Client: The target is a methyltransferase FkbM domain-containing protein from Bdelloidea, possibly just one domain of it: MPQDYTLICLNSGSDQNTSWFTEVQHIFVKTITLNELVPILHARGVRGAIIKMDIEGSESFALESGSQIFDLFDIPVVQMEWLKVRSFPDRVKFLIDFFTKRNYVPKTFQCQPLDIKNIQVWPNDLCWTEGNISCC

The starting nanobody, numbered sequentially, is: EVQLVESGGGLVQPGGSLRLSCTTSTSILEFKFMGWYRQAPGKQRELVASINRFGFTVYADSMKGRFTISRDNARNTVFLEMNNLTTEDTAVYYCNAETLISIRSSEQYWGQGTQVTVSS

The two are predicted to dock like this:
Amino acid sequence: MPQDYTLICLNSGSDQNTSWFTEVQHIFVKTITLNELVPILHARGVRGAIIKMDIEGSESFALESGSQIFDLFDIPVVQMEWLKVRSFPDRVKFLIDFFTKRNYVPKTFQCQPLDIKNIQVWPNDLCWTEGNISCC
Amino acid sequence: EVQLVESGGGLVQPGGSLRLSCTTSTSILEFKFMGWYRQAPGKQRELVASINRFGFTVYADSMKGRFTISRDNARNTVFLEMNNLTTEDTAVYYCNAETLISIRSSEQYWGQGTQVTVSS
């Protein structure tokens, strides 16, 4: 049943208006928080989701305002652009704390574990995976 | 080896109720989802209800309001309460457990099924 997981994509629409586009089962949704997706996903019978975040360094803000989805749905993988985030120590700290608290581990897209004590050398894109998932 | 054992099926009159149970040989918390599917003769197997490890539930539209899935983590058991049964609910009911191996791959475990027959 891997096809039963919904893909949620958070992308910058542009650098203008800091809008986020969210895709739910390939449906683009403009400018809503992750928490606002909870009733939508529930009404559609979604059991869990994979989240892809490429919002130009604003990933921590989206998660700060949208953590409820992680408490209610099965989110086995979060794919994240790290390129812009690494330049902001406060955002890095938030993201590390957010995911390790929930028992996620960072990995490359080739499923190689990343060392949380050496974040400066992490690749531009990475996955956070729940500990029982062998590969992203 | 993961084993799922269903019980609680049987013959019931229309309007009646049944409670199905499914016990796992391993911790129920190791599965991302557990659920019930059913298959009537000549039809494809269909989802009835699913529950994740946080207790969040999903029901097929036709079962909404009549069926309730629940779990008892301490007993490694998932339940299906079926109320207001009709002859169209006659099927073999299968317990299912699922865990992910990767984002493109899962492992599913199935019970042998328990027959539910609704007839007057």
């Amino acid at each position: 049943m891997p096809q039963d997981y919904t893909l949620i994509c958070l992308n910058s629409g542009s650098d203008q208006n800091t809008s986020w586009f969210t895709e739910v089962q390939h449906i683009f949704v403009k400018t809503i928080t992750l928490n606002e997706l909870v009733p939508i996903l529930h009404a559609r019978g979604v059991r869990g989701a994979i989240i892809k975040m490429d919002i130009e360094g604003s990933e921590s803000f989206a998660l700060e305002s949208g953590s409820q989805i992680f408490d209610l749905f099965d989110i086995p993988v979060v794919q994240m652009e790290w390129l812009k985030v690494r330049s902001f120590p406060d955002r890095v700290k938030f993201l590390i704390d957010f995911f390790t608290k929930r028992n996620y581990v960072p990995k490359t897209f080739q499923c190689q574990p990343l060392d949380i004590k050496n974040i400066q050398v992490w690749p531009n894109d990475l996955c956070w995976t729940e500990g029982n998932i062998s590969c992203c | 080896e993961v084993q799922l054992v269903e019980s609680g099926g049987g013959l019931v009159q229309p309007g009646g109720s049944l409670r199905l149970s499914c016990t796992t040989s391993t911790s129920i918390l190791e599965f991302k989802f557990m659920g019930w599917y059913r298959q009537a003769p000549g039809k494809q197997r269909e989802l009835v209800a699913s529950i994740n490890r946080f207790g969040f539930t999903v029901y097929a539209d036709s079962m909404k309001g009549r069926f309730t899935i629940s779990r008892d983590n301490a007993r490694n058991t998932v339940f299906l309460e079926m109320n207001n049964l009709t002859t169209e609910d006659t099927a073999v009911y299968y317990c299912n457990a699922e865990t992910l191996i990767s984002i493109r791959s899962s492992e599913q475990y199935w019970g042998q099924g328990t027959q539910v027959t609704v007839s007057s």

Consultant: Every structure and outcome here is a computed prediction, not a laboratory measurement.

Client: Is the interaction likely to be reinforced by I103H with S106T?

Consultant: No, likely undermined. In CDR3, Ile103 rests against the target's Ile50, Val77 and Cys136, while Ser106 grazes its Met1 and Pro2. The variant cannot be placed reliably. Polar histidine may suit that greasy patch poorly, but the substitutions cannot be judged separately.

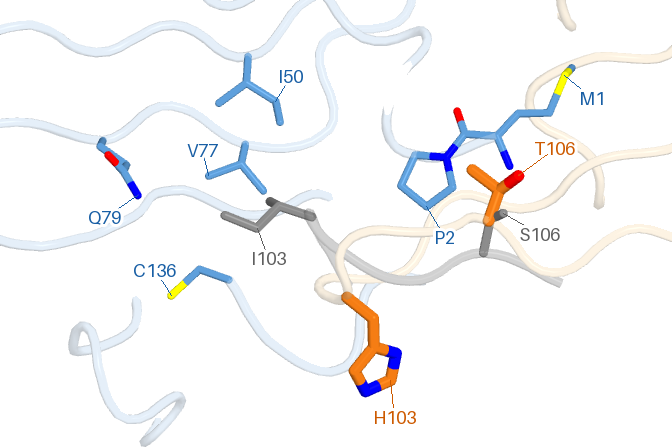
I103H and S106T overlaid on the parent's pose near target Met1, Pro2, Ile50, Val77 and Cys136, with old side chains gray, new ones orange and target residues blue. Each close-up shows one of several predicted models, with close polar atoms joined by dashes; the discussion ignores those that don't recur across predictions.

Client: Do F54K and I101L together strengthen or weaken the predicted complex?

Consultant: They strengthen it, and this becomes the parent sequence. In CDR2, Phe54 lies against the target's Leu72 and Phe73, whereas Lys54 hydrogen-bonds to its backbone at Phe70 and Phe73. In CDR3, Leu101 gives up Ile101's hydrogen bonds to target Ser134. The binder's Arg104 picks up target Trp20, but its Arg53 loses salt bridges to target Asp74 and Glu130. Lysine's amine suits backbone carbonyls, though neither substitution earns the credit alone.

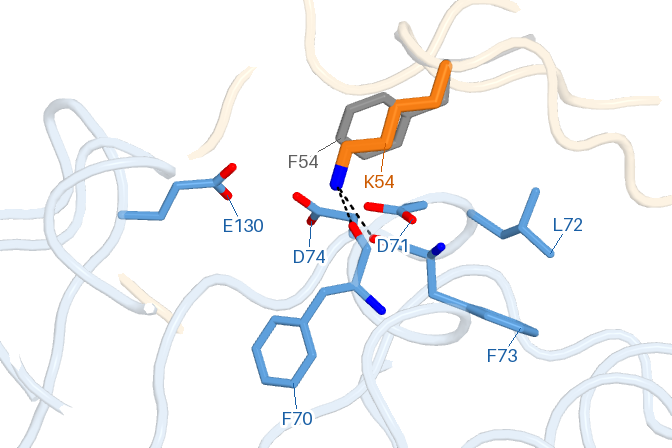
F54K beside target Phe70, Leu72 and Phe73.

Client: Is predicted binding worse or better with S50I?

Consultant: Far worse. Ser50 in CDR2 hydrogen-bonds to the target's Arg47, and with isoleucine no dependable pose emerges. Losing the hydroxyl and adding bulk beside that charge are both plausible causes.

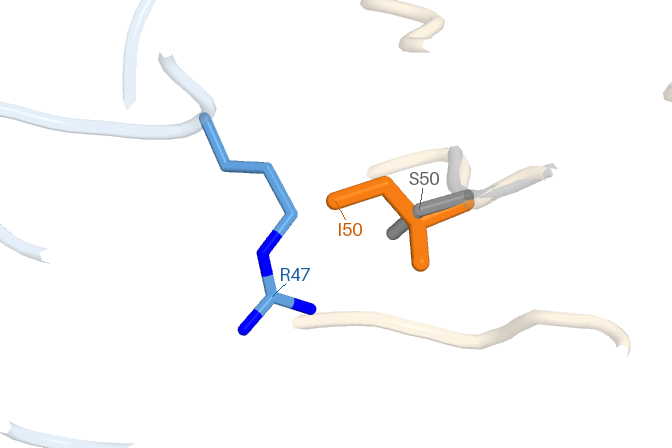
S50I overlaid on the parent's pose near target Arg47.

Client: Is N52L likely to reinforce the interaction?

Consultant: No, it likely undermines it severely. Asn52 in CDR2 hydrogen-bonds to the backbone of target Leu72. Leucine is similar in size but cannot make that bond, which may be why the pose becomes uncertain.

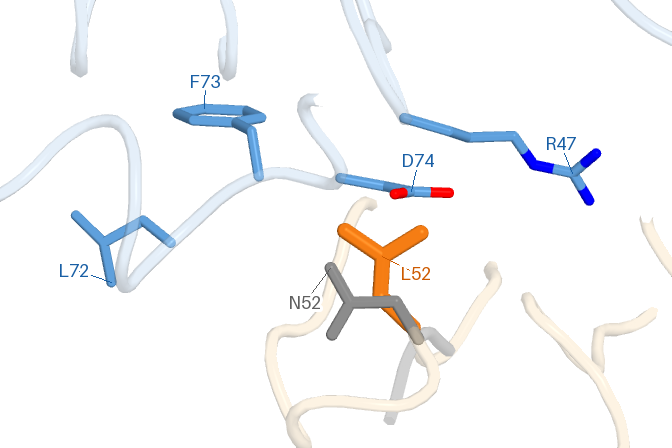
N52L near target Arg47, Leu72, Phe73 and Asp74.

Client: Does S102I strengthen or weaken the modelled complex?

Consultant: It weakens it greatly. Ser102 in CDR3 only brushes the target's Ile133, yet the variant has no settled placement. So light a contact doesn't explain the loss; perhaps the loop accommodates a bulky side chain badly.

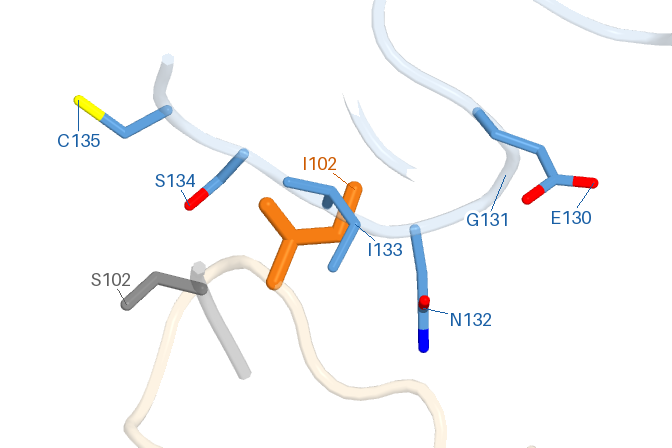
S102I overlaid on the parent's pose near target Ile133, Ser134 and Cys135.

Client: Is predicted binding worse or better with L100A and R104T?

Consultant: Neither; it is about unchanged, so the parent sequence stays. In CDR3, Leu100 nestles against the target's Tyr5, Pro76 and Ile133, while alanine just reaches Ile133. Thr104 drops Arg104's contact with target Trp20, and the binder's Lys32 loses its salt bridge to target Glu130. The contacts don't explain why this costs so little.

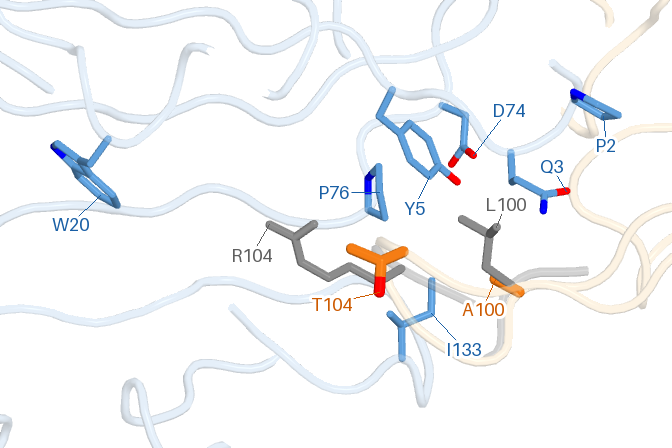
L100A and R104T with target Tyr5, Trp20, Pro76 and Ile133.

Client: Is the interaction likely to be reinforced by L100F?

Consultant: No, likely undermined. Leucine's fit against target Tyr5, Pro76 and Ile133 gives way to an uncertain pose. Since the alanine variant holds up, this spot may tolerate a gap more readily than a large, rigid ring.

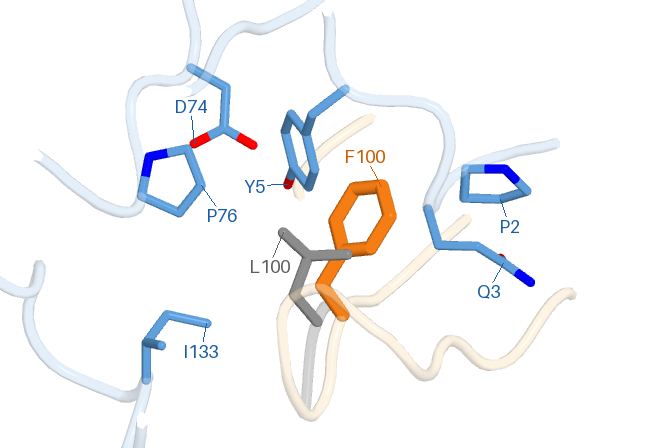
L100F near target Tyr5, Pro76 and Ile133.

Client: Does S102D strengthen or weaken the predicted complex?

Consultant: It does neither, and the parent sequence keeps serine. Asp102 trades a faint touch on target Ile133 for one on Cys135, and the binder's Arg104 leaves target Trp20. A compact polar residue seems acceptable here, even a charged one.

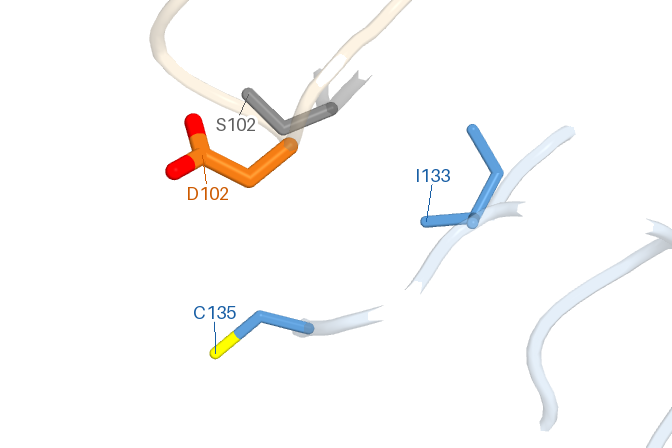
S102D beside target Ile133 and Cys135.

Client: Is binding expected to be worse or better with S102R?

Consultant: Much worse. Serine's light contact with target Ile133 is replaced by no trustworthy pose. With isoleucine and arginine both unfavorable and aspartate tolerated, I infer that the position needs something small and polar.

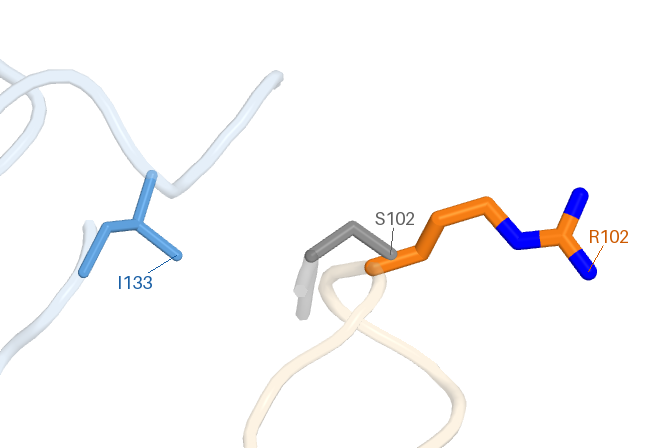
S102R near target Ile133.

Client: Is F33W likely to reinforce the interaction?

Consultant: No, it likely undermines it. Phe33 in CDR1 sits against the target's Tyr5, Arg47 and Asp74, and the tryptophan variant cannot be positioned with confidence. The larger ring system may not fit among them.

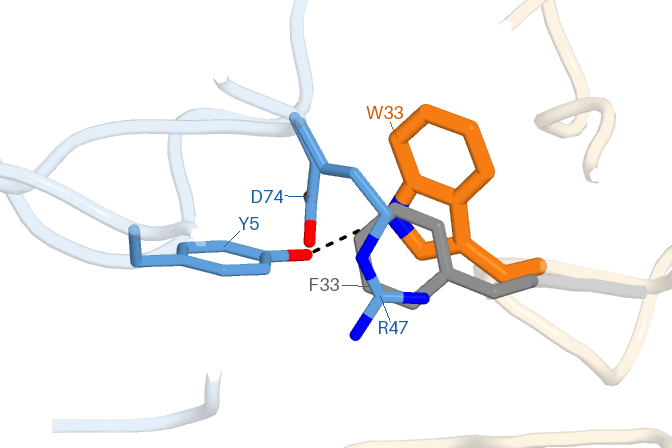
F33W among target Tyr5, Arg47 and Asp74.

Client: Does S106W strengthen or weaken the modelled complex?

Consultant: It strengthens it, so Trp106 joins the parent sequence. Ser106 touches the target's Pro2, whereas tryptophan leans on Gln3. The binder's Lys32 gains contact with target Asp74 and Ile133, while its Leu100 loses Ile133 and its Arg104 loses Trp20. A broad ring may cover the target's N-terminus better, though those shifts could also contribute.

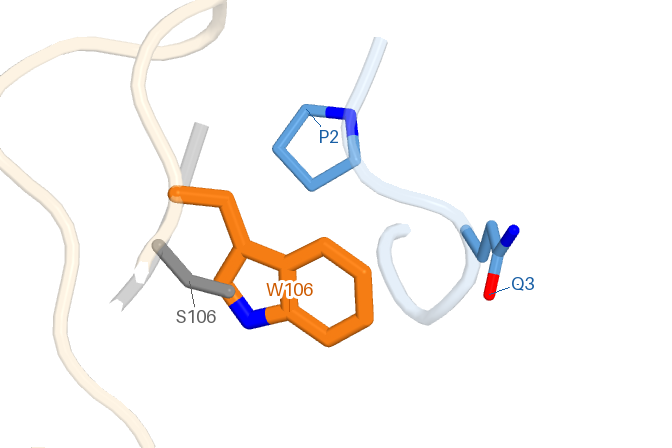
S106W beside target Pro2 and Gln3.

Client: Is predicted binding worse or better with F33L and L100V?

Consultant: Far worse. In the parent sequence, Phe33 meets target Arg47 and Asp74, and Leu100 meets target Tyr5 and Pro76. With both shrunk, no reliable pose remains. The earlier tolerance of alanine at 100 casts suspicion on losing the ring at 33, but branched valine could also be responsible.

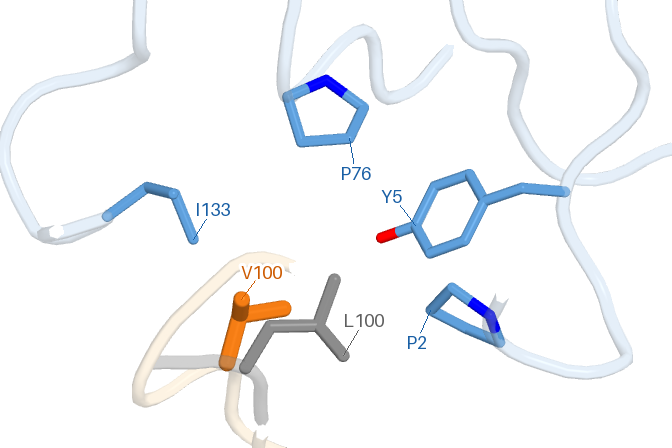
L100V overlaid on the parent's pose near target Tyr5, Pro76 and Ile133.

Client: Is the interaction likely to be reinforced by K32R?

Consultant: Yes, likely reinforced by a wide margin, and this is the new parent sequence. Lys32 in CDR1 already forms salt bridges with the target's Asp74 and Glu130. Arginine keeps those, adds hydrogen bonds to target Tyr5 and the Glu130 backbone, and lies against Pro76 instead of Ile133. Its flat guanidinium group donates hydrogen bonds in several directions, which probably suits this cluster of acceptors.

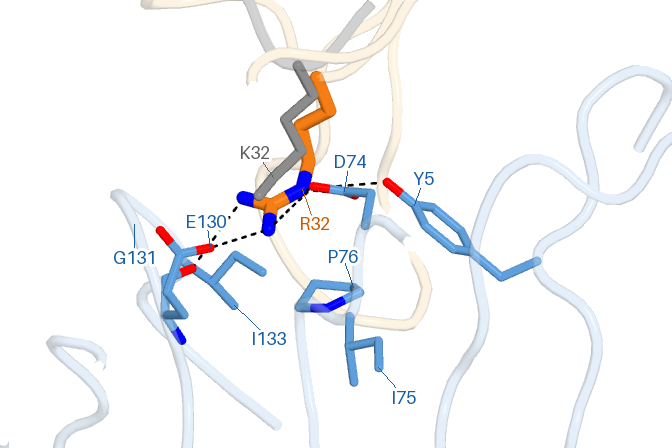
K32R among target Tyr5, Asp74, Pro76 and Glu130.

Client: Does F33V strengthen or weaken the predicted complex?

Consultant: It weakens it sharply. Valine retains phenylalanine's contacts with target Tyr5 and Arg47 but misses Asp74. The binder's Lys54 loses its hydrogen bond to target Phe73, and its Phe56 leaves Leu72. A few contacts appear, including a bond from binder Asn52 to the target's Arg47 backbone, apparently without compensating. Given the tryptophan result, phenylalanine seems well sized to support the surrounding interface.

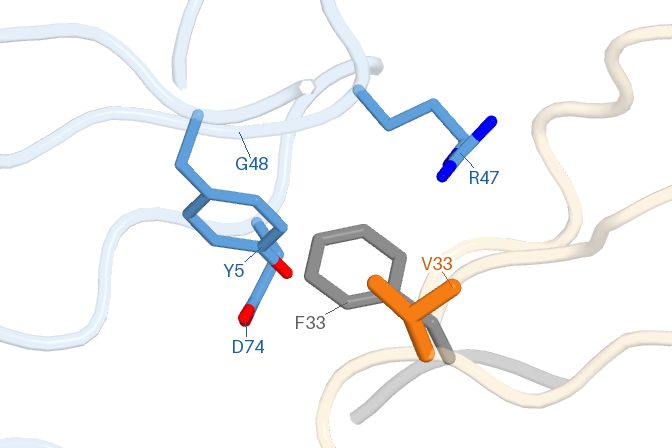
F33V among target Tyr5, Arg47 and Asp74.

Client: Is predicted binding worse or better with N52F and E98R?

Consultant: Far worse. Asn52's hydrogen bond to the target's Leu72 backbone disappears, as does the salt bridge from Glu98 in CDR3 to target Arg47. The binder shifts, putting Phe52 against target Pro2, Gln3 and Arg47, and Arg98 against Pro2, while its Phe33 leaves target Tyr5 and Arg47. Charge repulsion from Arg47 and the missing amide are both plausible causes, and this pairing cannot separate them.

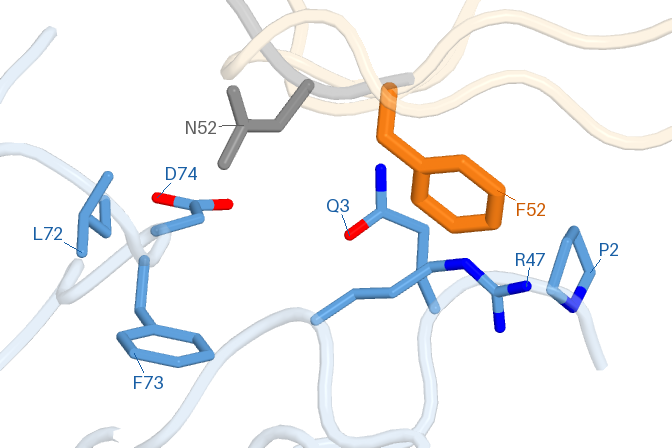
N52F with target Pro2, Gln3, Arg47 and Leu72.

Client: Which design comes out best overall?

Consultant: The one carrying K32R, F54K, I101L and S106W. It is predicted to bind far better than the start, with moderate confidence in its interface.

Its sequence is: EVQLVESGGGLVQPGGSLRLSCTTSTSILEFRFMGWYRQAPGKQRELVASINRKGFTVYADSMKGRFTISRDNARNTVFLEMNNLTTEDTAVYYCNAETLLSIRSWEQYWGQGTQVTVSS

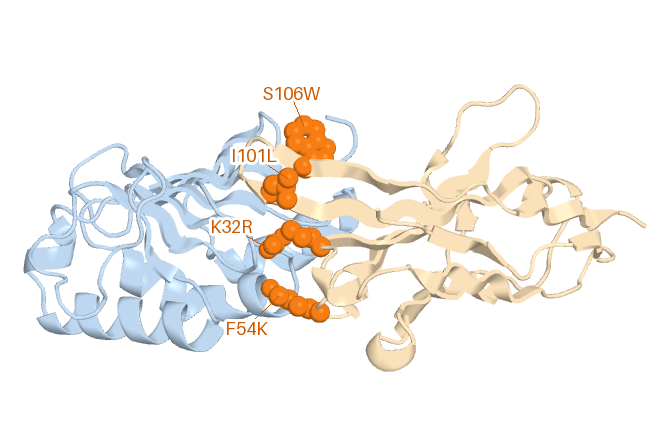
The final complex, with the target pale blue, the binder pale orange and side chains differing from the start as orange spheres.

Client: What does this target want from a binder?

Consultant: The predictions favor positive charge facing the target's Asp74 and Glu130, above all the binder's Arg32, joined in the final model by Arg53. Around target Arg47, they favor the binder's Ser50 hydroxyl, Glu98 carboxylate and Phe33 ring. The target's backbone from Phe70 to Phe73 suits hydrogen-bond donors, namely binder Asn52 and Lys54, although the lysine's benefit is seen only together with Leu101.

Nonpolar contacts complete the modelled interface: binder Phe56 on target His42, Leu72 and Phe73, binder Ile103 on target Ile50 and Cys136, and binder Trp106 on the target's N-terminus, at Met1 in the final model.

On the binder, the predictions argue against hydrophobic replacements at 50 and 52, resizing the side chain at 33, a large ring at 100 and bulk at 102. More tentatively, since these appear only in pairs, they disfavor histidine at 103 and charge reversal at 98.